# Tuning a nanobody against a PUA-like domain

The starting design is a 122-residue nanobody aimed at a PUA-like domain-containing protein from Bacillota. Every structure and effect here comes from computer prediction, with no binding measured.

Target: MIHELKTWSEYFHKLKTEEKTFEVRKNDRNFKVGDLLLLREYNPNTGYTNEVCWRKITYILDDPNFVKDGFVILGIKNAEVFF

Starting nanobody: QVQLVESGGGSVQPGESLRLSCQASGRLSDFFSMAWYRQAPGKQRELVARIFSFGTKIYGDSAWGRFTISRDNTRNTVYLQMTSLNVEDTAVYYCNGVRLLTPRSLNGQMYWGRGTQVTVSS

Folding the sequences together gives this model.
């Protein structure tokens, strides 16, 4: 499964450098470990840029003791396994 | 300068077929993925089909096994073969390409064509 996700520029930069290795998202996409993310940079003033990165979901944290109801934390890594 | 140019759109009746073409200004092998998206009036742009450089194909729900993405490396062209068209397929169809800037980290840039109109009406 491939999920195309809007990513605000501040966070996108940190994803691009791999400083940020997780995503906090509404649990509205039926995310599964092994799914792929096409992360598209979005600037709130000008809209989508043309910058993207591909990542793979390696972990899902949805425990209500640690994650707000209706949300999920996705552990992600470089999608090298495409190849 | 990356350019993607769509052609083959037009008006057809329900049940008919169309083939869309997207010609890239560079080599298709320079693209990690090529895709077709569409946008109907009042709706969000949605994925129709994607083909990766390594040959894997992904189809959106709207395709329902009716559409086929393919590529012709000798013509630098990606195709969308659409069959069994219905009114809900009326949209502007956009060619999309992703080139990698950093292959190891899979960071890249996304490019769009200007779109080609497909209209299905009786």
């Amino acid at each position: 499964m491939i999920h195309e996700l809007k990513t605000w520029s501040e966070y996108f930069h940190k994803l691009k450098t791999e400083e940020k290795t997780f995503e906090v998202r509404k649990n509205d996409r039926n995310f599964k470990v092994g799914d792929l993310l096409l992360l598209r940079e979005y600037n709130p003033n000008t809209g989508y840029t043309n910058e993207v990165c591909w990542r793979k979901i390696t972990y899902i944290l949805d425990d209500p003791n640690f994650v707000k109801d209706g949300f999920v934390i996705l552990g992600i890594k470089n999608a090298e396994v495409f190849f | 300068q990356v350019q993607l140019v769509e052609s083959g759109g037009g008006s057809v009746q329900p049940g008919e077929s169309l083939r869309l073409s997207c010609q890239a200004s560079g080599r298709l092998s320079d693209f990690f993925s090529m895709a077709w998206y569409r946008q109907a009036p009042g709706k969000q742009r949605e994925l129709v089909a994607r083909i990766f450089s390594f040959g894997t194909k992904i189809y959106g729900d709207s395709a329902w096994g009716r559409f086929t993405i393919s590529r012709d490396n000798t013509r630098n062209t990606v195709y969308l073969q659409m069959t069994s068209l219905n009114v809900e397929d009326t949209a502007v169809y956009y060619c999309n390409g992703v080139r990698l800037l950093t292959p190891r980290s899979l960071n890249g840039q996304m490019y769009w064509g200007r779109g080609t109109q497909v209209t299905v009406s009786s």

Numbering is sequential along each chain, not by an antibody scheme. The nanobody's CDR3 loop runs alongside a target strand, its residues 106, 108 and 110 making backbone hydrogen bonds to target Trp54, Val52 and Asn50. CDR1 and CDR2 cover target Ile2, Trp54, Phe82 and Phe83, while framework Tyr37 bonds to target Glu4. Each mutant is compared with the parent, the best design so far.

1. In CDR3, Arg104 and Gly108 make backbone hydrogen bonds to target Asn78 and Val52. Would R104K+G108H be preferred over the parent? Result: No, the parent is predicted to bind far better. The nanobody adopts another pose, with His108 against target Phe82 and Phe83. Both bonds vanish, suggesting the strand pairing is disrupted.

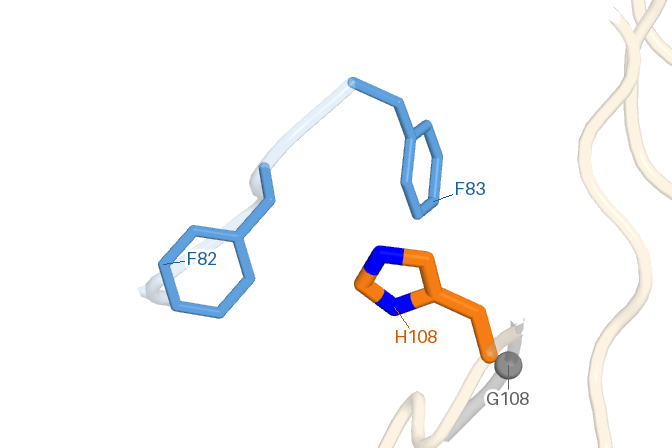
G108H by target Phe82 and Phe83, old binder overlaid on the new pose, with old side chains gray, new ones orange and target residues blue. Here and below, any dashes link polar atoms that lie close in one sampled model; the description keeps to bonds found in a majority of the models.

2. Asn107 hydrogen-bonds to target Arg55 and the Lys16 backbone, and Gln109 to target Glu51. Would N107R+Q109R make the complex more or less stable? Result: Less stable, in the prediction. The pose changes, leaving Arg107 on target Phe82 and Arg109 without a steady partner. Arginine at 107 may be repelled by the positive site asparagine occupied.

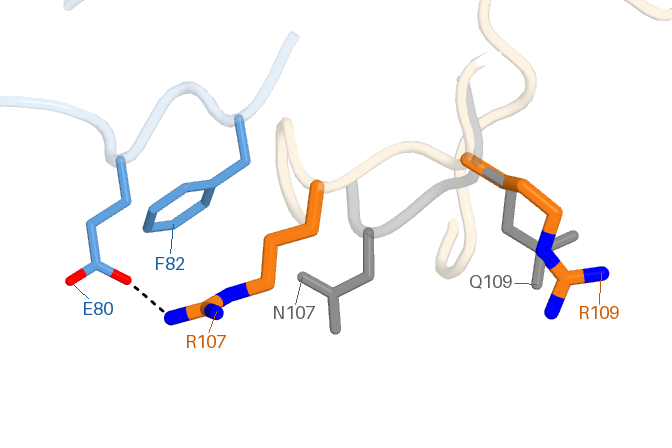
N107R+Q109R with target Glu80 and Phe82, old binder overlaid on the new pose.

3. Leu101 grazes target Glu51, Pro103 has no steady contact, Leu106 rests on target Trp54, Ala79 and Phe83, and Gln109 bonds to Glu51. What is the expected outcome of L101Y+P103R+L106G+Q109R? Result: Likely improved, and this becomes the parent. Target Glu51 gains a hydrogen bond from Tyr101 and a salt bridge from Arg109, while Arg104 pairs with target Glu80. These polar gains plausibly outweigh the packing lost at 106.

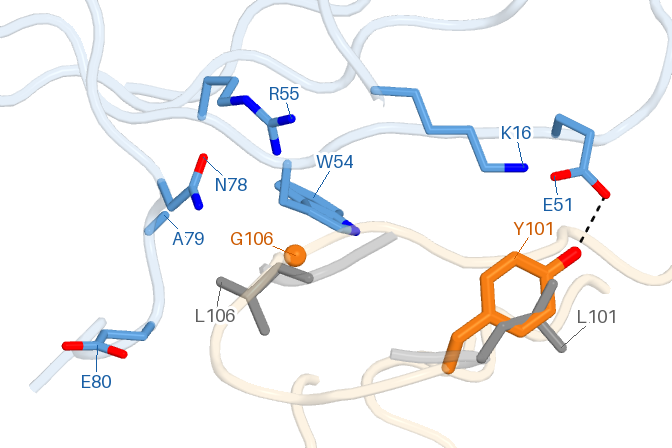
L106G and L101Y with target Glu51, Trp54 and Ala79.

4. CDR2's Arg50 lies on target Trp54, Tyr101 bonds to target Glu51, and Asn107 to target Lys16 and Arg55. Would R50V+Y101K+N107Y engage the target better? Result: No, neither design is predicted to bind better, so the parent stays. Lys101 forms a salt bridge with Glu51, Tyr107 also bonds to it, and Val50 meets target Ile2. The gains may just offset Asn107's lost bonds.

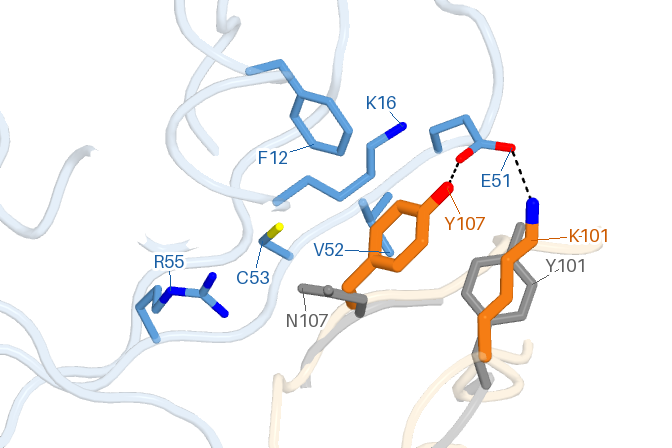
N107Y and Y101K with target Phe12, Lys16, Glu51 and Cys53.

5. Tyr101 holds target Glu51, and Gly108 pairs with the target's Val52 backbone. How would Y101W+G108Q affect stability? Result: The modelled complex is much less stable. Gln108 keeps the pairing and adds bonds to target Trp54 and Glu80, but Trp101 loses Glu51. Neighboring loop residues let go of target Arg55 and Glu80, perhaps displaced by the extra bulk.

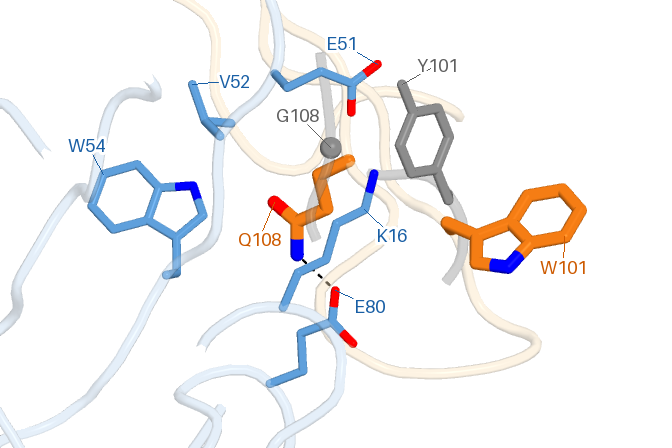
G108Q and Y101W with target Glu51, Val52, Trp54 and Glu80.

6. Met110 lies against target Arg40, Asn50 and Val52, while Tyr101 bonds to target Glu51. What should we expect from Y101N+M110L? Result: Likely severely impaired. Leu110 keeps methionine's contacts, whereas Asn101 seems too short to reach Glu51. That points toward position 101, though the mutations are not tested separately.

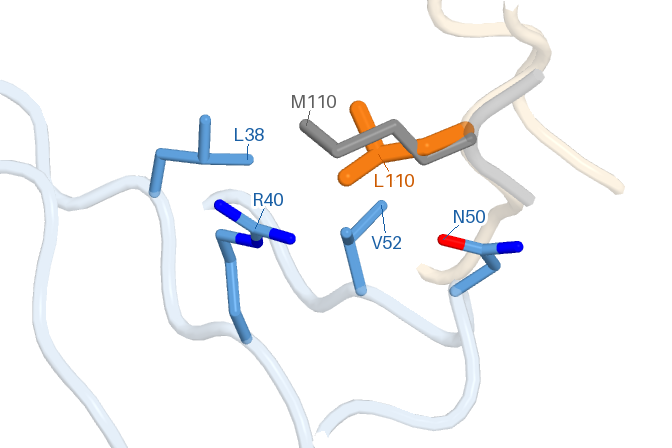
M110L with target Leu38, Arg40, Asn50 and Val52.

7. Arg50 touches target Trp54, Tyr101 target Glu51, and Asn107 target Lys16 and Arg55. Would R50F+Y101F+N107D be preferred? Result: No, the prediction favors the parent. Phe50 adds hydrophobic contacts and Asp107 forms a salt bridge with Arg55, but the bond to the Lys16 backbone goes. Phe101 loses Glu51, suggesting that tyrosine's hydroxyl matters.

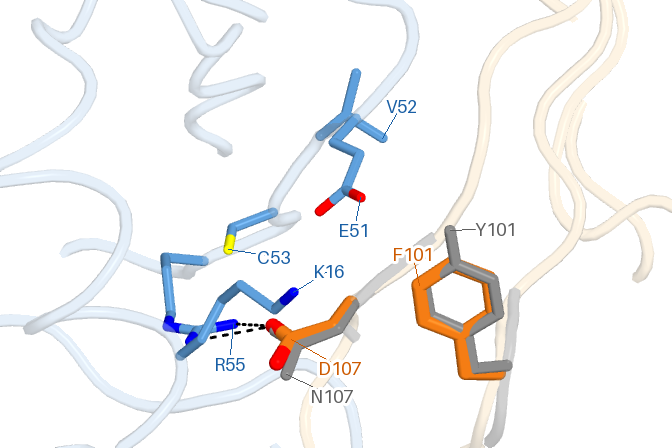
N107D and Y101F with target Lys16, Glu51, Cys53 and Arg55.

8. CDR2's Ile58 touches target Ile2, Gly106 pairs with target Trp54, and Met110 covers target Arg40, Asn50 and Val52. Would I58F+G106E+M110S raise or lower stability? Result: Predicted stability falls sharply. Phe58 keeps Ile2 and Glu106 adds bonds to the target backbone, but Ser110 retains only Asn50, and Arg104's salt bridge to target Glu80 breaks. Lost packing and an acid placed near Glu80 could both contribute.

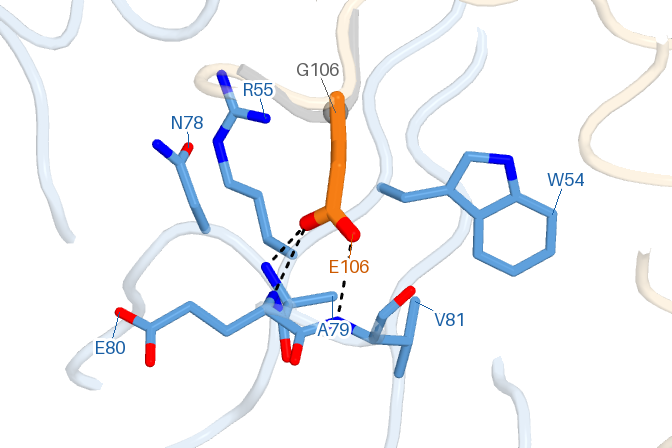
G106E with target Trp54, Ala79 and Glu80.

9. In CDR1, Phe32 rests on target Trp54 and Phe82, and Ser33 brushes Trp54; Ile58 touches target Ile2. What is the outlook for F32L+S33H+I58L? Result: Likely comparable, so the parent is kept. The leucines preserve the hydrophobic contacts, suggesting some freedom in shape here. His33 adds a hydrogen bond to Trp54 without evident net benefit.

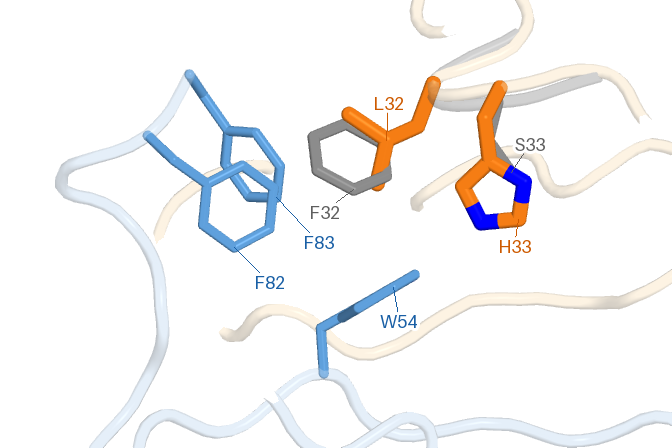
F32L and S33H with target Trp54, Phe82 and Phe83.

10. Phe52 contacts target Ile2 and Trp54, Ile58 contacts Ile2, and CDR3's Val98 only skims target Val52 and Trp54. Would F52L+I58T+V98I beat the parent? Result: Yes, it is predicted to bind better and is carried forward. Leu52 and Thr58 keep their partners, while Ile98 settles against target Leu38 and Trp54. Its extra carbon may fill a hydrophobic gap, outweighing loop contacts lost with target Arg55 and Glu80.

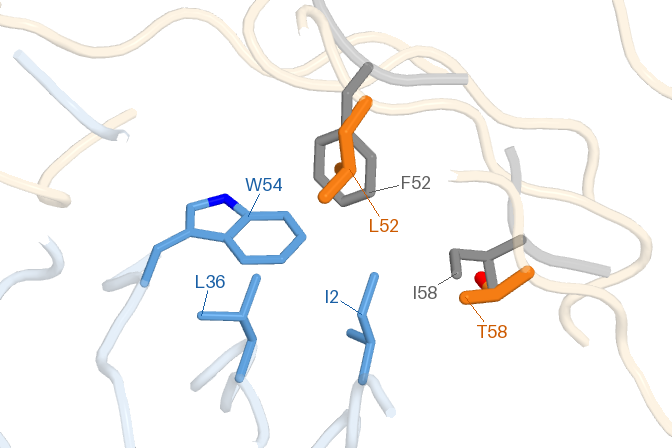
F52L and I58T with target Ile2, Leu36 and Trp54.

11. Gly106 makes backbone bonds to target Trp54 and Asn78, and Arg109 forms a salt bridge with target Glu51. Would G106R+R109G leave the complex more or less stable? Result: Less stable, as modelled. Arg106 finds no steady partner, Gly109 cannot supply the salt bridge, and Asn107 leaves target Lys16. The loop seems to lose anchors at both positions.

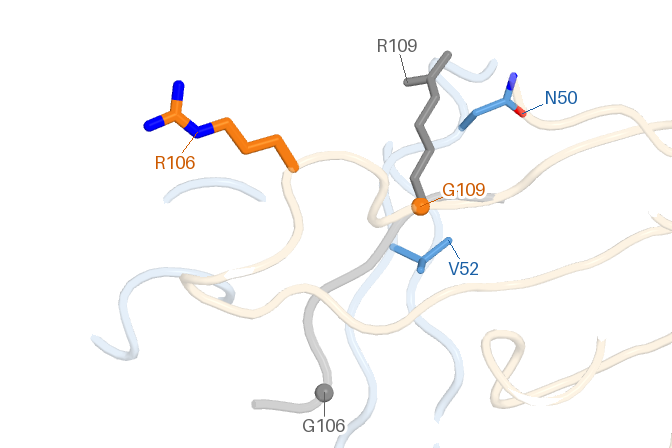
G106R+R109G with target Asn50 and Val52, old binder overlaid on the new pose.

12. Phe32 rests on target Trp54, and Gly106 holds target Trp54 and Asn78 through backbone alone. What is expected of F32I+G106T? Result: Likely improved, making this the new parent. Thr106 keeps those bonds, adds others to target Trp54, Arg55, Asn78 and Ala79, and nestles against Trp54, Ala79 and Phe83. Its hydroxyl and methyl appear to suit this partly polar site. Ile32 also reaches target Phe82, so the credit may be shared.

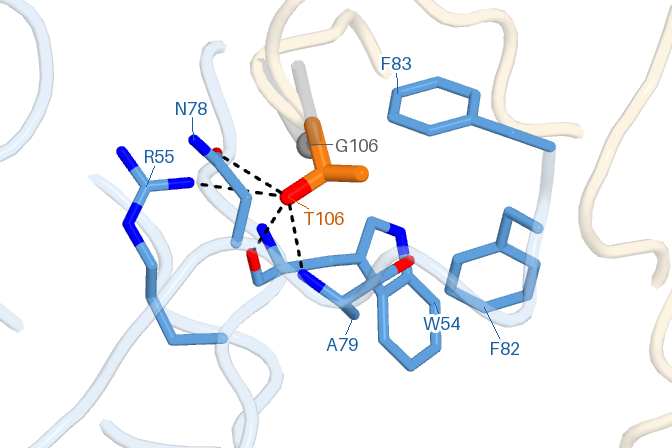
G106T with target Trp54, Arg55, Asn78, Ala79 and Phe83.

13. CDR2's Phe54 covers target Val81 and Phe82, Thr106 has its hydrogen-bond network, and Asn107 bonds to target Lys16 and Arg55. Would F54L+T106Q+N107F be preferred? Result: No, the parent is far ahead in predicted binding. Leu54 scarcely reaches Val81, Gln106 keeps only part of the network, and Phe107 trades hydrogen bonds for packing. All three losses may contribute.

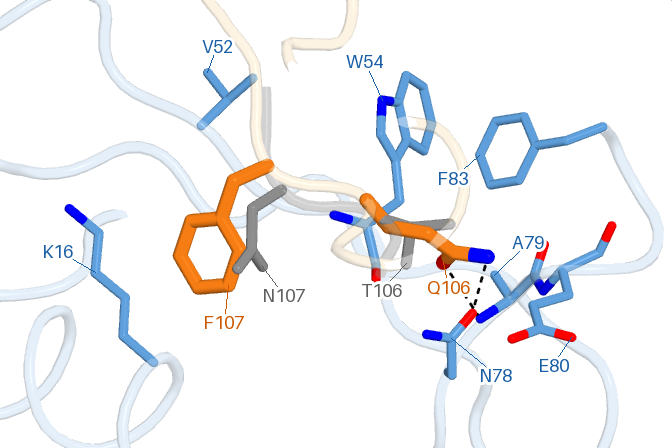
T106Q and N107F with target Lys16, Trp54, Asn78 and Ala79.

14. Leu52 contacts target Ile2, Trp54 and Phe82, Ser53 and Thr102 graze target Phe82 and Phe83 respectively, and Arg109 pairs with target Glu51. How would L52I+S53N+T102F+R109H change stability? Result: The computed complex is less stable. Ile52 makes only faint contact, while Asn53 and Phe102 make no steady ones. His109 replaces the salt bridge with hydrogen bonds. Looser packing and weaker charge pairing are plausible causes.

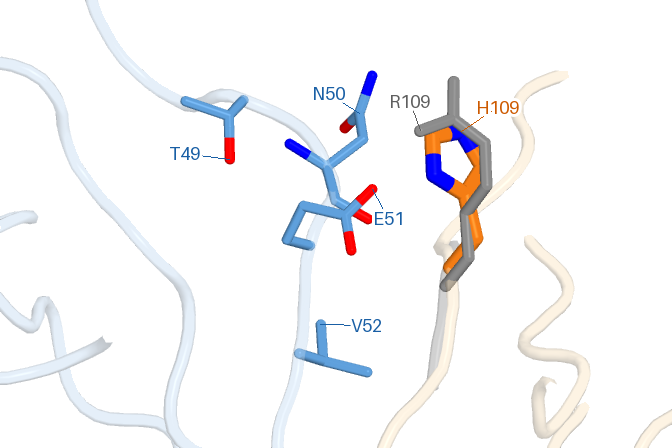
R109H with target Asn50 and Glu51.

15. Ile98 sits against target Leu38 and Trp54, and Arg103 brushes target Phe83. What is the expected effect of I98L+R103H? Result: Likely impaired. His103 gains target Val81 and Phe83, but Leu98 shifts to target Val52, and CDR1 and CDR2 lose contacts with Val81 and Phe82. Isoleucine's branching may fit better at 98.

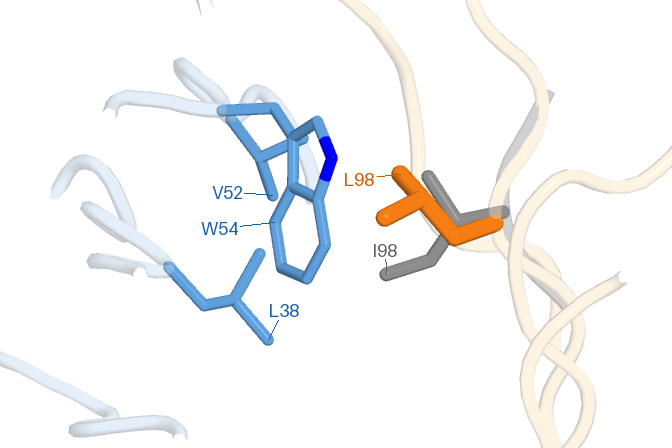
I98L with target Leu38, Val52 and Trp54.

16. Ile32 contacts target Trp54 and Phe82, Arg103 skims target Phe83, and Thr106 bonds to target Trp54, Arg55, Asn78 and Ala79. Would restoring the starting residues, I32F+R103P+T106L, be preferred? Result: No, the parent is predicted to bind better. Phe32 loses Phe82, and Pro103 has no steady contact. Leu106 packs but keeps only the backbone bond to Trp54, consistent with a role for threonine's hydroxyl.

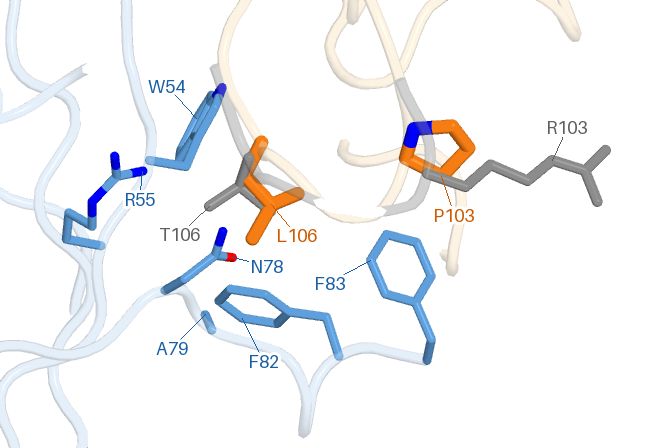
T106L and R103P with target Trp54, Asn78, Phe82 and Phe83.

17. Ser53, Leu100 and Arg103 lightly touch the target's aromatic patch of Trp54, Phe82 and Phe83. Would S53R+L100G+R103V add or cost stability? Result: The modelled complex is less stable. Arg53 grazes Phe83, Gly100 and Val103 have no steady contact, and Thr106 loses bonds to target Asn78 and Ala79. The mutated positions' faint contacts explain little, though glycine might loosen the loop.

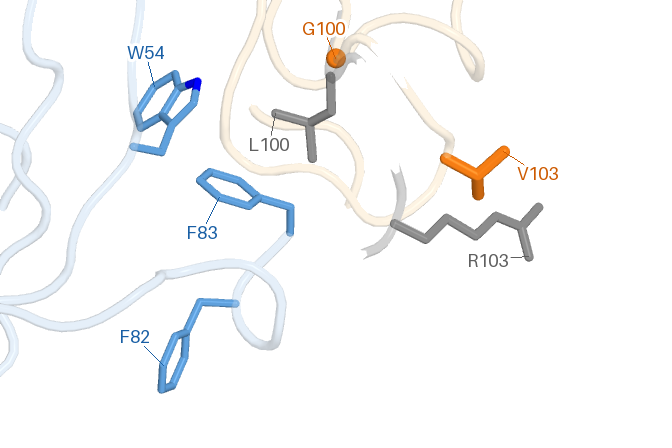
L100G and R103V with target Trp54, Phe82 and Phe83.

The best design overall is mutant 12, predicted to bind far better than the start, with a confidently modelled interface. It carries F32I+F52L+I58T+V98I+L101Y+P103R+L106T+Q109R.

Final nanobody: QVQLVESGGGSVQPGESLRLSCQASGRLSDFISMAWYRQAPGKQRELVARILSFGTKTYGDSAWGRFTISRDNTRNTVYLQMTSLNVEDTAVYYCNGIRLYTRRSTNGRMYWGRGTQVTVSS

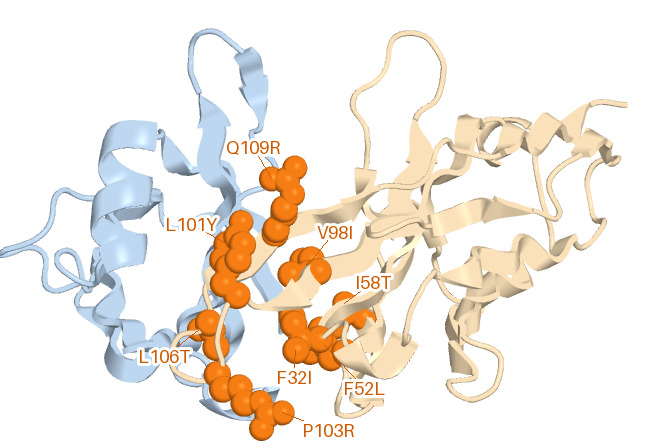
The final complex, target pale blue and nanobody pale orange, with side chains that differ from the start as orange spheres.

What does this target want? The predictions favor a CDR3 paired with its strand through nanobody positions 106, 108 and 110. Threonine at 106 both packs and hydrogen-bonds, asparagine at 107 serves target Lys16 and Arg55, glycine at 108 leaves room, and methionine at 110 covers target Arg40 and Val52. Target Glu51 is best met by a long hydrogen-bond donor at 101, such as tyrosine, and arginine at 109.

Around target Trp54 and Phe82, the predictions favor hydrophobic nanobody residues: Ile32, Leu52, Phe54 and Ile98, with Tyr37 and Arg50 holding target Glu4. They disfavor losing Glu51 contact at 101, bulk at 108, and long or charged side chains at 106. Since mutations always come in groups, each single-position preference remains an inference.